Designing an antibody Fv against TusB

The target is the bacterial sulfurtransferase TusB: MLFTVNKSPYLRGNLEGCLRLAPAGTPLLLYEDGVYAAAAGTRVEGLLRQALASHPVYAVEADLKARGIARLIEGVRVIDYAGFVELVEQHPVVPWL

The starting antibody Fv is: VH: EVQLVQSGAEVKKPGSSVKVSCKASGGTFSDFYYSWVRQAPGQGLEWMGVIIPYFDSTNYAQKFQGRVTITADESTSTAYMELSSLRSEDTAVYYCARSRSPDGNRLGLGYWGQGTLVTVSS VL: NFMLTQPHSVSESPGKTVTISCTRSSGDIGKKSVQWYQQRPGSAPTTVIYDNDERPSGVPDRFSGSIDSSSNSASLTISGLKTEDEADYYCQSANHITQTVVFGGGTKLTVL

Co-folded model of the target and the binder:
């Protein structure tokens, strides 16, 4: 099972809800505006560090670069488009809208 | 022209550390990914880790986690690999290699440095 | 996680054709990209095949790559063998999930 997040962490109810329901070890994929959750030094950093304690967290490289995000929270895995495709092929996708 | 020029051979004692440099030319340094691969005498290629300079993000092979540190200095277009707590089994040629993806997808490790021999002996 | 298994050595006569296999232990090799490297003694590896079957500029067309989904393997085929082809050959694929580079164990090609 792969949970995907494409909304900004400033709508953080989505990520908080996802973490409440996602079993430990479930991969979290941040893409589009969801990659803002991966940026270091934000007010939502604590929430993502909580996620990293029990989930692999991936952020799409192209979406990070497009948004000028270069400082990442330690532990976030930068993944390219090929890795994104592999994740969605290997897991039932649960979009967290 | 792409070139990766590595620092010279080193002789080290067990328990010490070594830091090997890899100066890159050809293109913008932070547009690429820099892996370190070692090869013990008569043995195969062993991937150690990669740095993504744009994010200052690293990923290490599990075998080397805790002993290897890969860094990059964009101002000098140079990647570094430091291996600590050296043992005789760490005697190898250490290569840096450049890629367009962090895991060597599709294009692989397209450009390689000349290699740096590190000898660990008492 | 997966492994790439190659034969330790292969040999063949000049002018003949050799095939070096690279078998993936898990996951569908047909959905992955495989690279091949040639390494002569004392030199860094060089790419002879990328993206399963593509040749870099300067690599002769007698080098070819292929994928066999039924055996979950990649192959490097060298036709018209020359003595200069005597080298070690490594296959490589990516683990996109762990973001790691995976090499095969290497194959020593002897041209007799």
């Amino acid at each position: 099972m792969l949970f995907t997040v494409n909304k900004s962490p400033y709508l953080r109810g989505n990520l908080e809800g996802c973490l409440r329901l996602a079993p430990a070890g479930t991969p979290l994929l941040l893409y589009e505006d969801g990659v803002y959750a991966a940026a270091a030094g934000t007010r939502v950093e604590g929430l993502l560090r909580q996620a990293l304690a029990s989930h692999p967290v991936y952020a799409v490289e192209a979406d990070l670069k497009a948004r000028g995000i270069a400082r990442l929270i330690e532990g976030v895995r930068v993944i390219d488009y090929a890795g994104f495709v592999e994740l969605v092929e290997q897991h039932p996708v649960v979009p967290w809208l | 022209e792409v070139q990766l020029v590595q620092s010279g051979a080193e002789v080290k004692k067990p328990g010490s550390s070594v830091k090997v440099s890899c100066k890159a030319s050809g293109g913008t340094f932070s547009d690429f990914y820099y892996s370190w691969v070692r090869q013990a005498p008569g043995q195969g290629l062993e991937w150690m880790g990669v740095i993504i300079p744009y994010f200052d993000s690293t990923n290490y092979a599990q075998k080397f986690q805790g002993r290897v540190t890969i860094t990059a200095d964009e101002s000098t277009s140079t990647a570094y690999m430091e291996l600590s707590s050296l043992r005789s089994e760490d005697t190898a040629v250490y290569y840096c290699a450049r890629s367009r993806s962090p895991d060597g997808n599709r294009l692989g490790l397209g450009y390689w440095g000349q290699g740096t021999l590190v000898t660990v002996s008492s | 996680n997966f492994m790439l298994t190659q034969p330790h050595s292969v040999s063949e006569s000049p002018g003949k054709t050799v095939t070096i296999s690279c078998t993936r232990s898990s996951g569908d090799i047909g959905k992955k990209s495989v690279q091949w490297y040639q390494q002569r003694p004392g030199s860094a590896p060089t790419t002879v095949i990328y993206d399963n079957d593509e040749r870099p500029s300067g690599v002769p067309d007698r080098f070819s790559g292929s994928i066999d989904s039924s055996s979950n393997s990649a192959s490097l085929t060298i036709s018209g063998l020359k003595t200069e082809d005597e080298a070690d050959y490594y296959c490589q694929s990516a683990n996109h999930i762990t973001q790691t580079v995976v090499f095969g164990g290497g194959t020593k090609l002897t041209v007799l």

The site spans target helix residues around E61, K65 and E86, strand residues Y58, V78 and I79, and nearby loops. Antibody residues are marked heavy or light and numbered sequentially along each chain; unmarked residues belong to TusB.

All structures and binding outcomes here are computed, not measured. Each mutant is compared with its parent, the best design so far.

1. Problem: Heavy F55 lies against target E61, L64, K65, A70, L72 and V78, and light H96 against A82, G83 and E86. Do heavy F55K and light H96Y raise, lower or preserve binding? Solution: They sharply lower predicted binding, and no reliable pose emerges. Lysine probably suits that largely nonpolar patch poorly, though either substitution could be responsible.

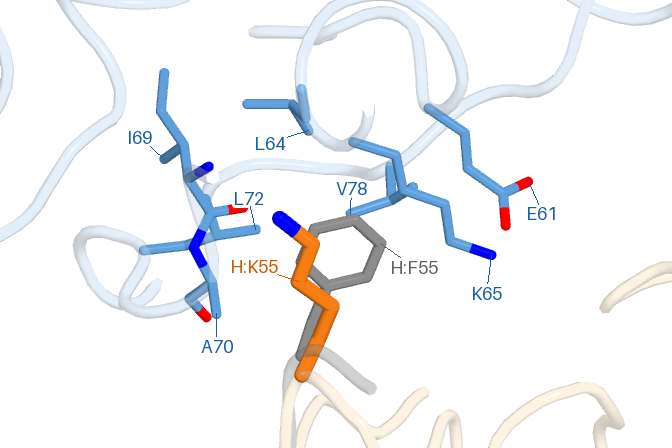
Heavy F55K overlaid on the parent's pose near target L64, A70, L72 and V78, with the old side chain gray, the new orange and the target blue. Throughout, dashed lines are the polar contacts of just the one model drawn; the text counts only contacts that most of the models share.

2. Problem: Heavy Y54 rests on target K65 and A70. Could heavy Y54M give a tighter hold? Solution: No, the predicted hold is looser. The mutant cannot be placed with confidence, so contacts offer no explanation.

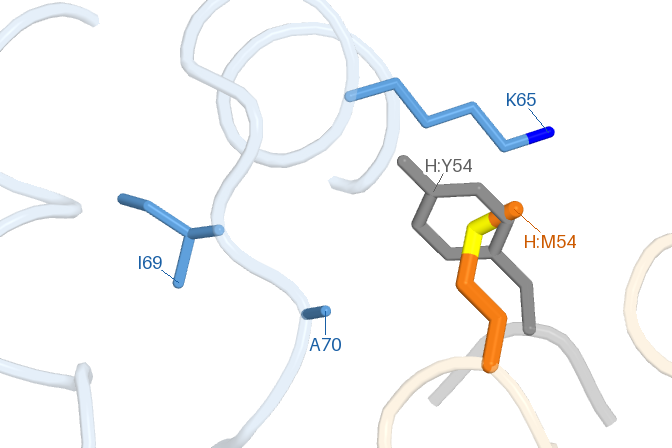
Heavy Y54M beside target K65, I69 and A70.

3. Problem: Heavy S57 has no stable contact, and heavy D103 sits near the likewise negative target D80. Is binding impaired by heavy S57Q and D103Y? Solution: Not at all; predicted binding improves, and this becomes the parent. Heavy Q57 grazes L72 and V76, heavy Y103 grazes V78, and light H96 gains a hydrogen bond to E86. Relief of charge repulsion may help, but neither substitution is tested alone.

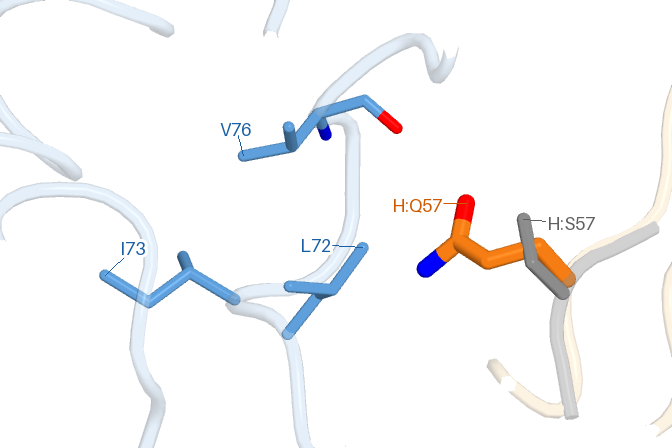
Heavy S57Q beside target L72, I73 and V76.

4. Problem: Heavy N105 hydrogen-bonds to target D80. Does heavy N105V weaken or strengthen the association? Solution: Neither, in the model, so the parent stays. Valine settles against A82, perhaps making up for the lost bond with nonpolar contact.

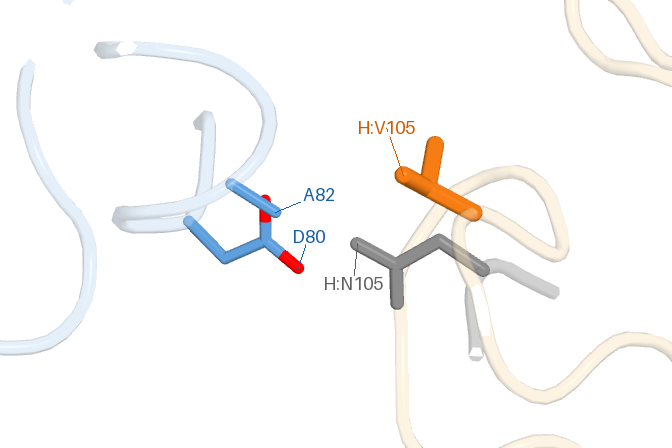
Heavy N105V beside target D80 and A82.

5. Problem: Heavy R106 only brushes target A82. Does heavy R106S raise, lower or preserve binding? Solution: It raises predicted binding and is carried forward. Serine meets D80 and hydrogen-bonds to it through the backbone. Light H96 switches a hydrogen bond from E86 to D80, and heavy D31 gains a backbone bond to K65. A smaller side chain may let the loop sit closer.

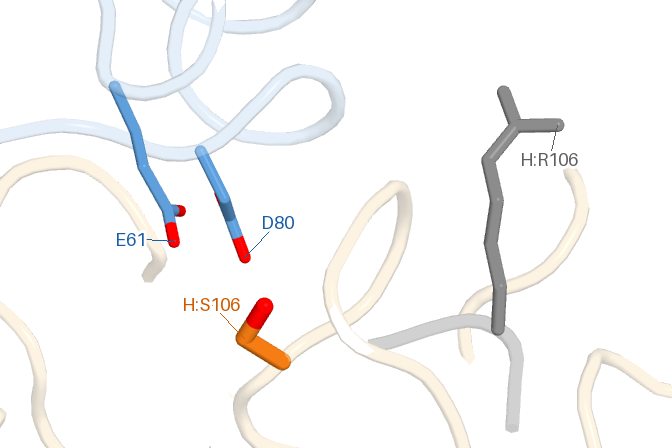
Heavy R106S near target E61 and D80, with the earlier binder overlaid on the new pose.

6. Problem: Heavy I52, heavy Y103 and light K31 lack stable contacts in this parent. Could heavy I52L, heavy Y103G and light K31R tighten the hold? Solution: Yes, the predicted hold is tighter, and all three are kept. Heavy L52 meets target V78, light R31 forms a salt bridge with E89, and heavy G103 and G104 bond backbone to backbone with Y81 and A82. Glycine's flexibility may permit this pairing, but the credit cannot be divided.

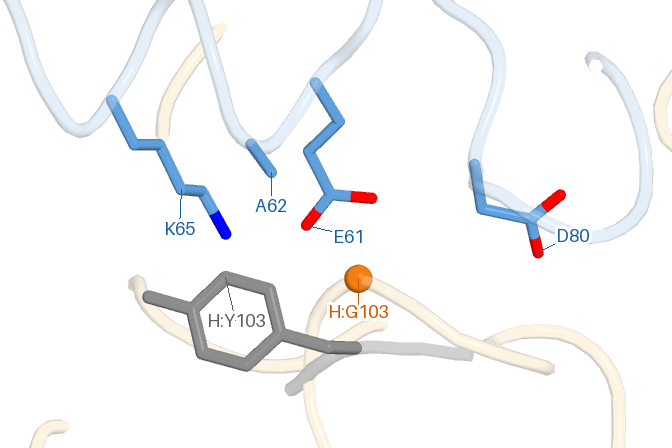
Heavy Y103G with target E61, A62, K65 and D80.

7. Problem: Heavy Y54 now rests on target K65, I69 and A70, while light A94 skims E86. Is binding impaired by heavy Y54K and light A94Y? Solution: Yes, predicted binding suffers badly. The pose shifts, the lysine keeps only K65, the new tyrosine finds no lasting partner, and heavy L52 leaves V78. Either substitution could drive the movement.

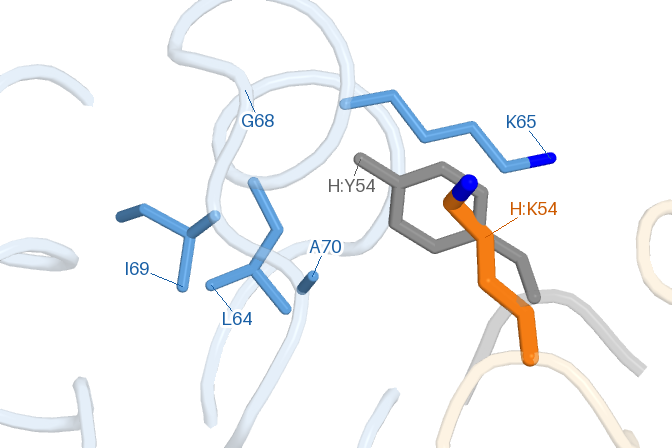
Heavy Y54K beside target K65, I69 and A70.

8. Problem: Light I97 nestles against target Y58, E86 and L87, with a backbone bond to E86, and light Q99 hydrogen-bonds to the V78 backbone. Do light I97K and Q99F weaken or strengthen the association? Solution: They greatly weaken it in the model, leaving no trustworthy pose. Lysine brings charge to a partly nonpolar surface, and phenylalanine's side chain cannot hydrogen-bond; either might be costly.

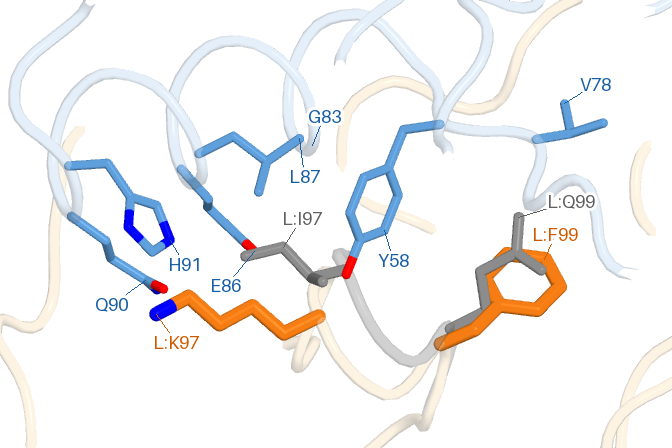
Light I97K and Q99F overlaid on the parent's pose near target Y58, V78, E86 and L87.

9. Problem: Heavy G104 bonds to the backbone of target A82, and light I97 contacts Y58, E86 and L87. Do heavy G104Y and light I97W raise, lower or preserve binding? Solution: They preserve predicted binding and are not kept. Both positions retain their backbone bonds, the tyrosine lies against Y81, A82 and V85, and the tryptophan adds G83. There seems to be room for bulk, without a clear reward.

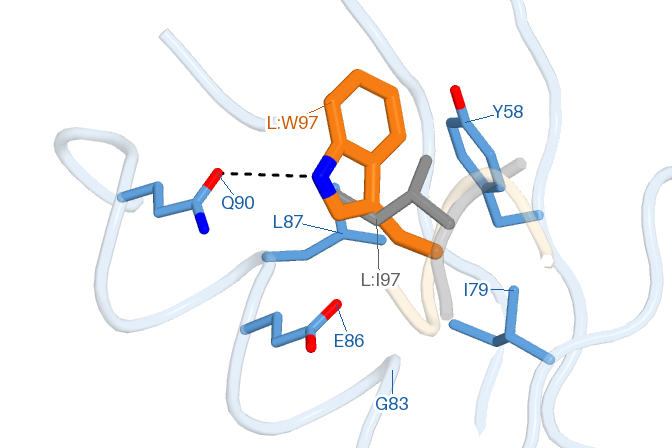
Light I97W beside target Y58, G83, E86 and L87.

10. Problem: Light K32 has no persistent target contact in this parent. Could light K32R give a tighter hold? Solution: No, the predicted hold is similar, and the parent stays. Arginine finds no partner either, which probably explains why the swap matters little.

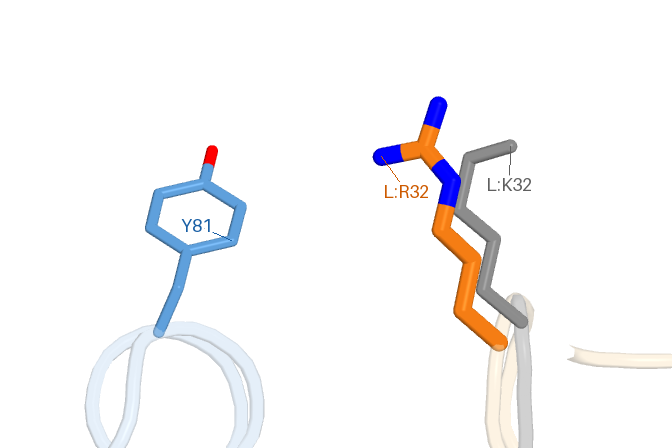
Light K32R with target Y81.

11. Problem: Heavy L52 touches target V78. Is binding impaired by heavy L52W? Solution: Yes, predicted binding falls. Tryptophan makes no stable contact, and heavy Y33 loses both its hydrogen bond and its packing with E61. The large ring may disturb the neighboring fit.

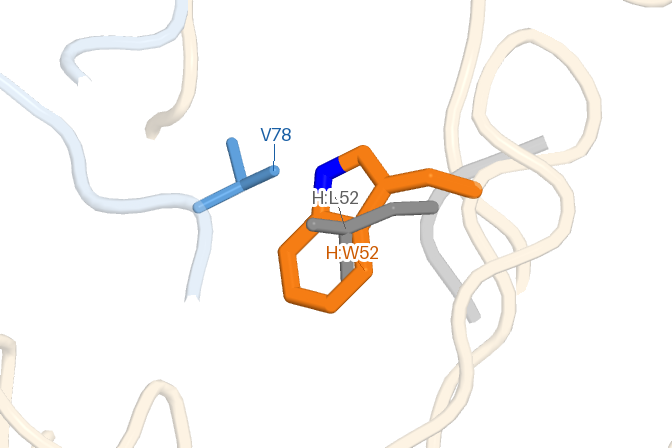
Heavy L52W beside target V78.

12. Problem: Heavy F55 covers the patch around target L64 and L72, and light Q99 bonds to the V78 backbone. Do heavy F55L and light Q99Y weaken or strengthen the association? Solution: They are predicted to weaken it greatly. Leucine keeps A70, L72 and V78 but loses E61, L64 and K65, while tyrosine touches I79 and bonds to the D80 backbone instead. An underfilled patch is a plausible cause, though both changes may contribute.

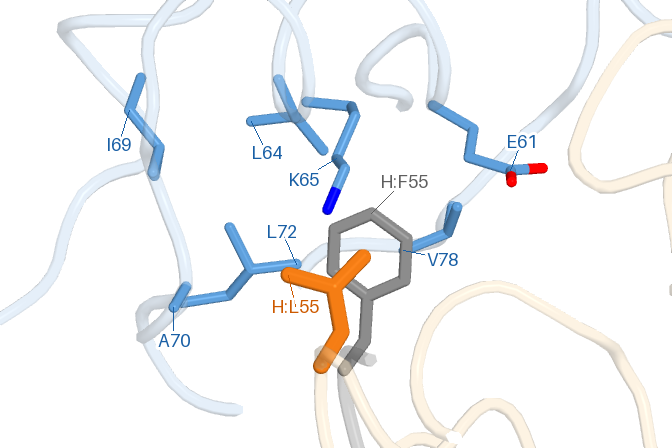
Heavy F55L among target E61, L64, K65, A70, L72 and V78.

13. Problem: Heavy Y54 contacts target K65, I69 and A70. Does heavy Y54R raise, lower or preserve binding? Solution: It preserves predicted binding, and the parent stays. Arginine lies against K65 despite their shared charge. This suggests that a ring is not essential here, and that positive charge alone does not explain mutant 7.

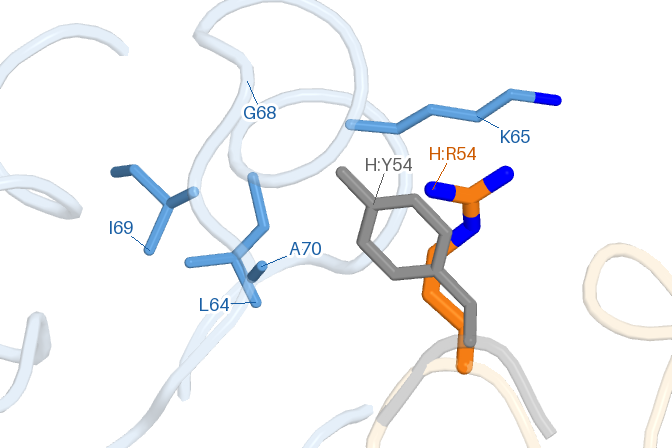
Heavy Y54R beside target K65, I69 and A70.

14. Problem: Heavy F55 spans the patch around target L64 and L72, while heavy L107 just reaches D80. Could heavy F55L and L107V tighten the hold? Solution: No, the predicted hold is far looser. Leucine again loses E61, L64 and K65, and valine has no lasting contact. The resemblance to mutant 12 points toward the missing phenylalanine without isolating it.

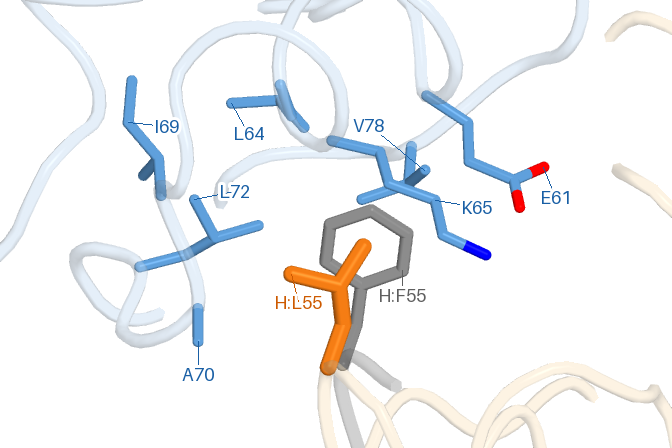
Heavy F55L with target E61, L64, K65, A70, L72 and V78.

15. Problem: Heavy G103 bonds to the backbone of target Y81, and light R31 pairs with E89. Is binding impaired by heavy G103D and light R31K? Solution: No, predicted binding is preserved, and the parent stays. Aspartate has no stable contact, lysine only grazes E89, and heavy G104 loses its bond to A82. These contacts from mutant 6 therefore look dispensable, leaving the source of that gain uncertain.

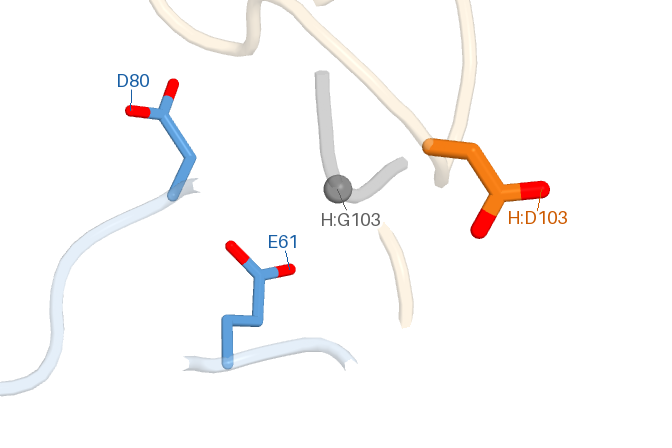
Heavy G103D with target E61 and D80.

16. Problem: Heavy Y33 touches and hydrogen-bonds to target E61. Does heavy Y33F weaken or strengthen the association? Solution: It greatly weakens the predicted association, and no dependable pose remains. Only a hydroxyl is removed, so its bond to the E61 carboxylate is probably an anchor.

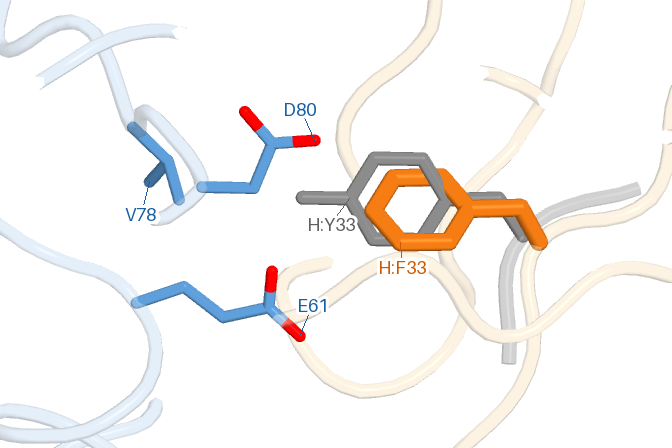
Heavy Y33F overlaid on the parent's pose near target E61, V78 and D80.

17. Problem: Light H96 lies along target D80, A82, G83 and E86, with a hydrogen bond to D80 and a backbone bond to E86. Does light H96K raise, lower or preserve binding? Solution: It preserves predicted binding and is not kept. Lysine loses D80 and G83 but retains A82 and E86, including the backbone bond. Its charge may suit this acidic neighborhood enough to compensate.

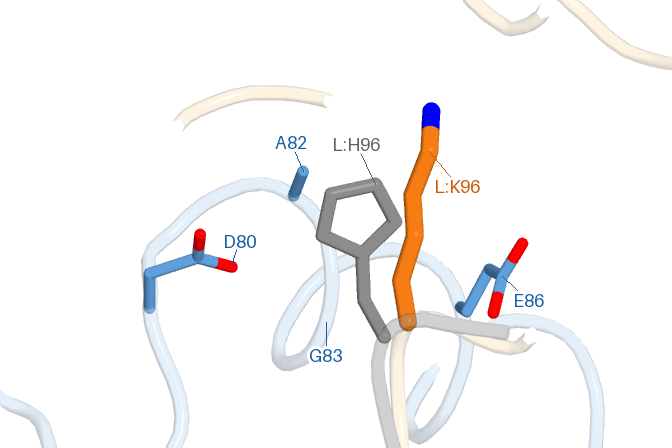
Light H96K beside target D80, A82, G83 and E86.

The best design overall is mutant 6: VH: EVQLVQSGAEVKKPGSSVKVSCKASGGTFSDFYYSWVRQAPGQGLEWMGVILPYFDQTNYAQKFQGRVTITADESTSTAYMELSSLRSEDTAVYYCARSRSPGGNSLGLGYWGQGTLVTVSS VL: NFMLTQPHSVSESPGKTVTISCTRSSGDIGRKSVQWYQQRPGSAPTTVIYDNDERPSGVPDRFSGSIDSSSNSASLTISGLKTEDEADYYCQSANHITQTVVFGGGTKLTVL

Relative to the start, it carries heavy I52L, S57Q, D103G and R106S, plus light K31R. Its predicted binding is far better, and its interface is modelled with moderate confidence.

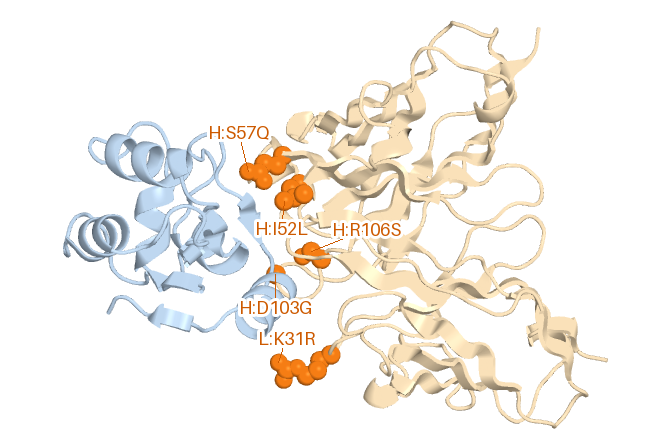
The final complex, with TusB pale blue, the antibody pale orange and side chains that differ from the start as orange spheres.

What does TusB want from a binder? Most clearly, the predictions favor a tyrosine at heavy 33, offering its hydroxyl to target E61. They also favor phenylalanine at heavy 55 across the L64, A70, L72 and V78 patch, a hydrophobic side chain at light 97 against Y58 and L87, and glutamine at light 99 for the V78 backbone, although these three preferences rest on paired substitutions.

Around that core, the models prefer a small serine to arginine at heavy 106, beside target D80, and a medium-sized leucine to tryptophan at heavy 52, beside V78. Heavy Q57 bonds to the V76 backbone, but its separate worth is untested. Heavy 54 accepts tyrosine or arginine, light 96 accepts histidine or lysine, and heavy 103 to 105 tolerate varied side chains.

The predictions argue against removing the heavy 33 hydroxyl, crowding heavy 52 or placing methionine at heavy 54. More tentatively, they disfavor shrinking heavy 55 or putting lysine at heavy 55 or light 97.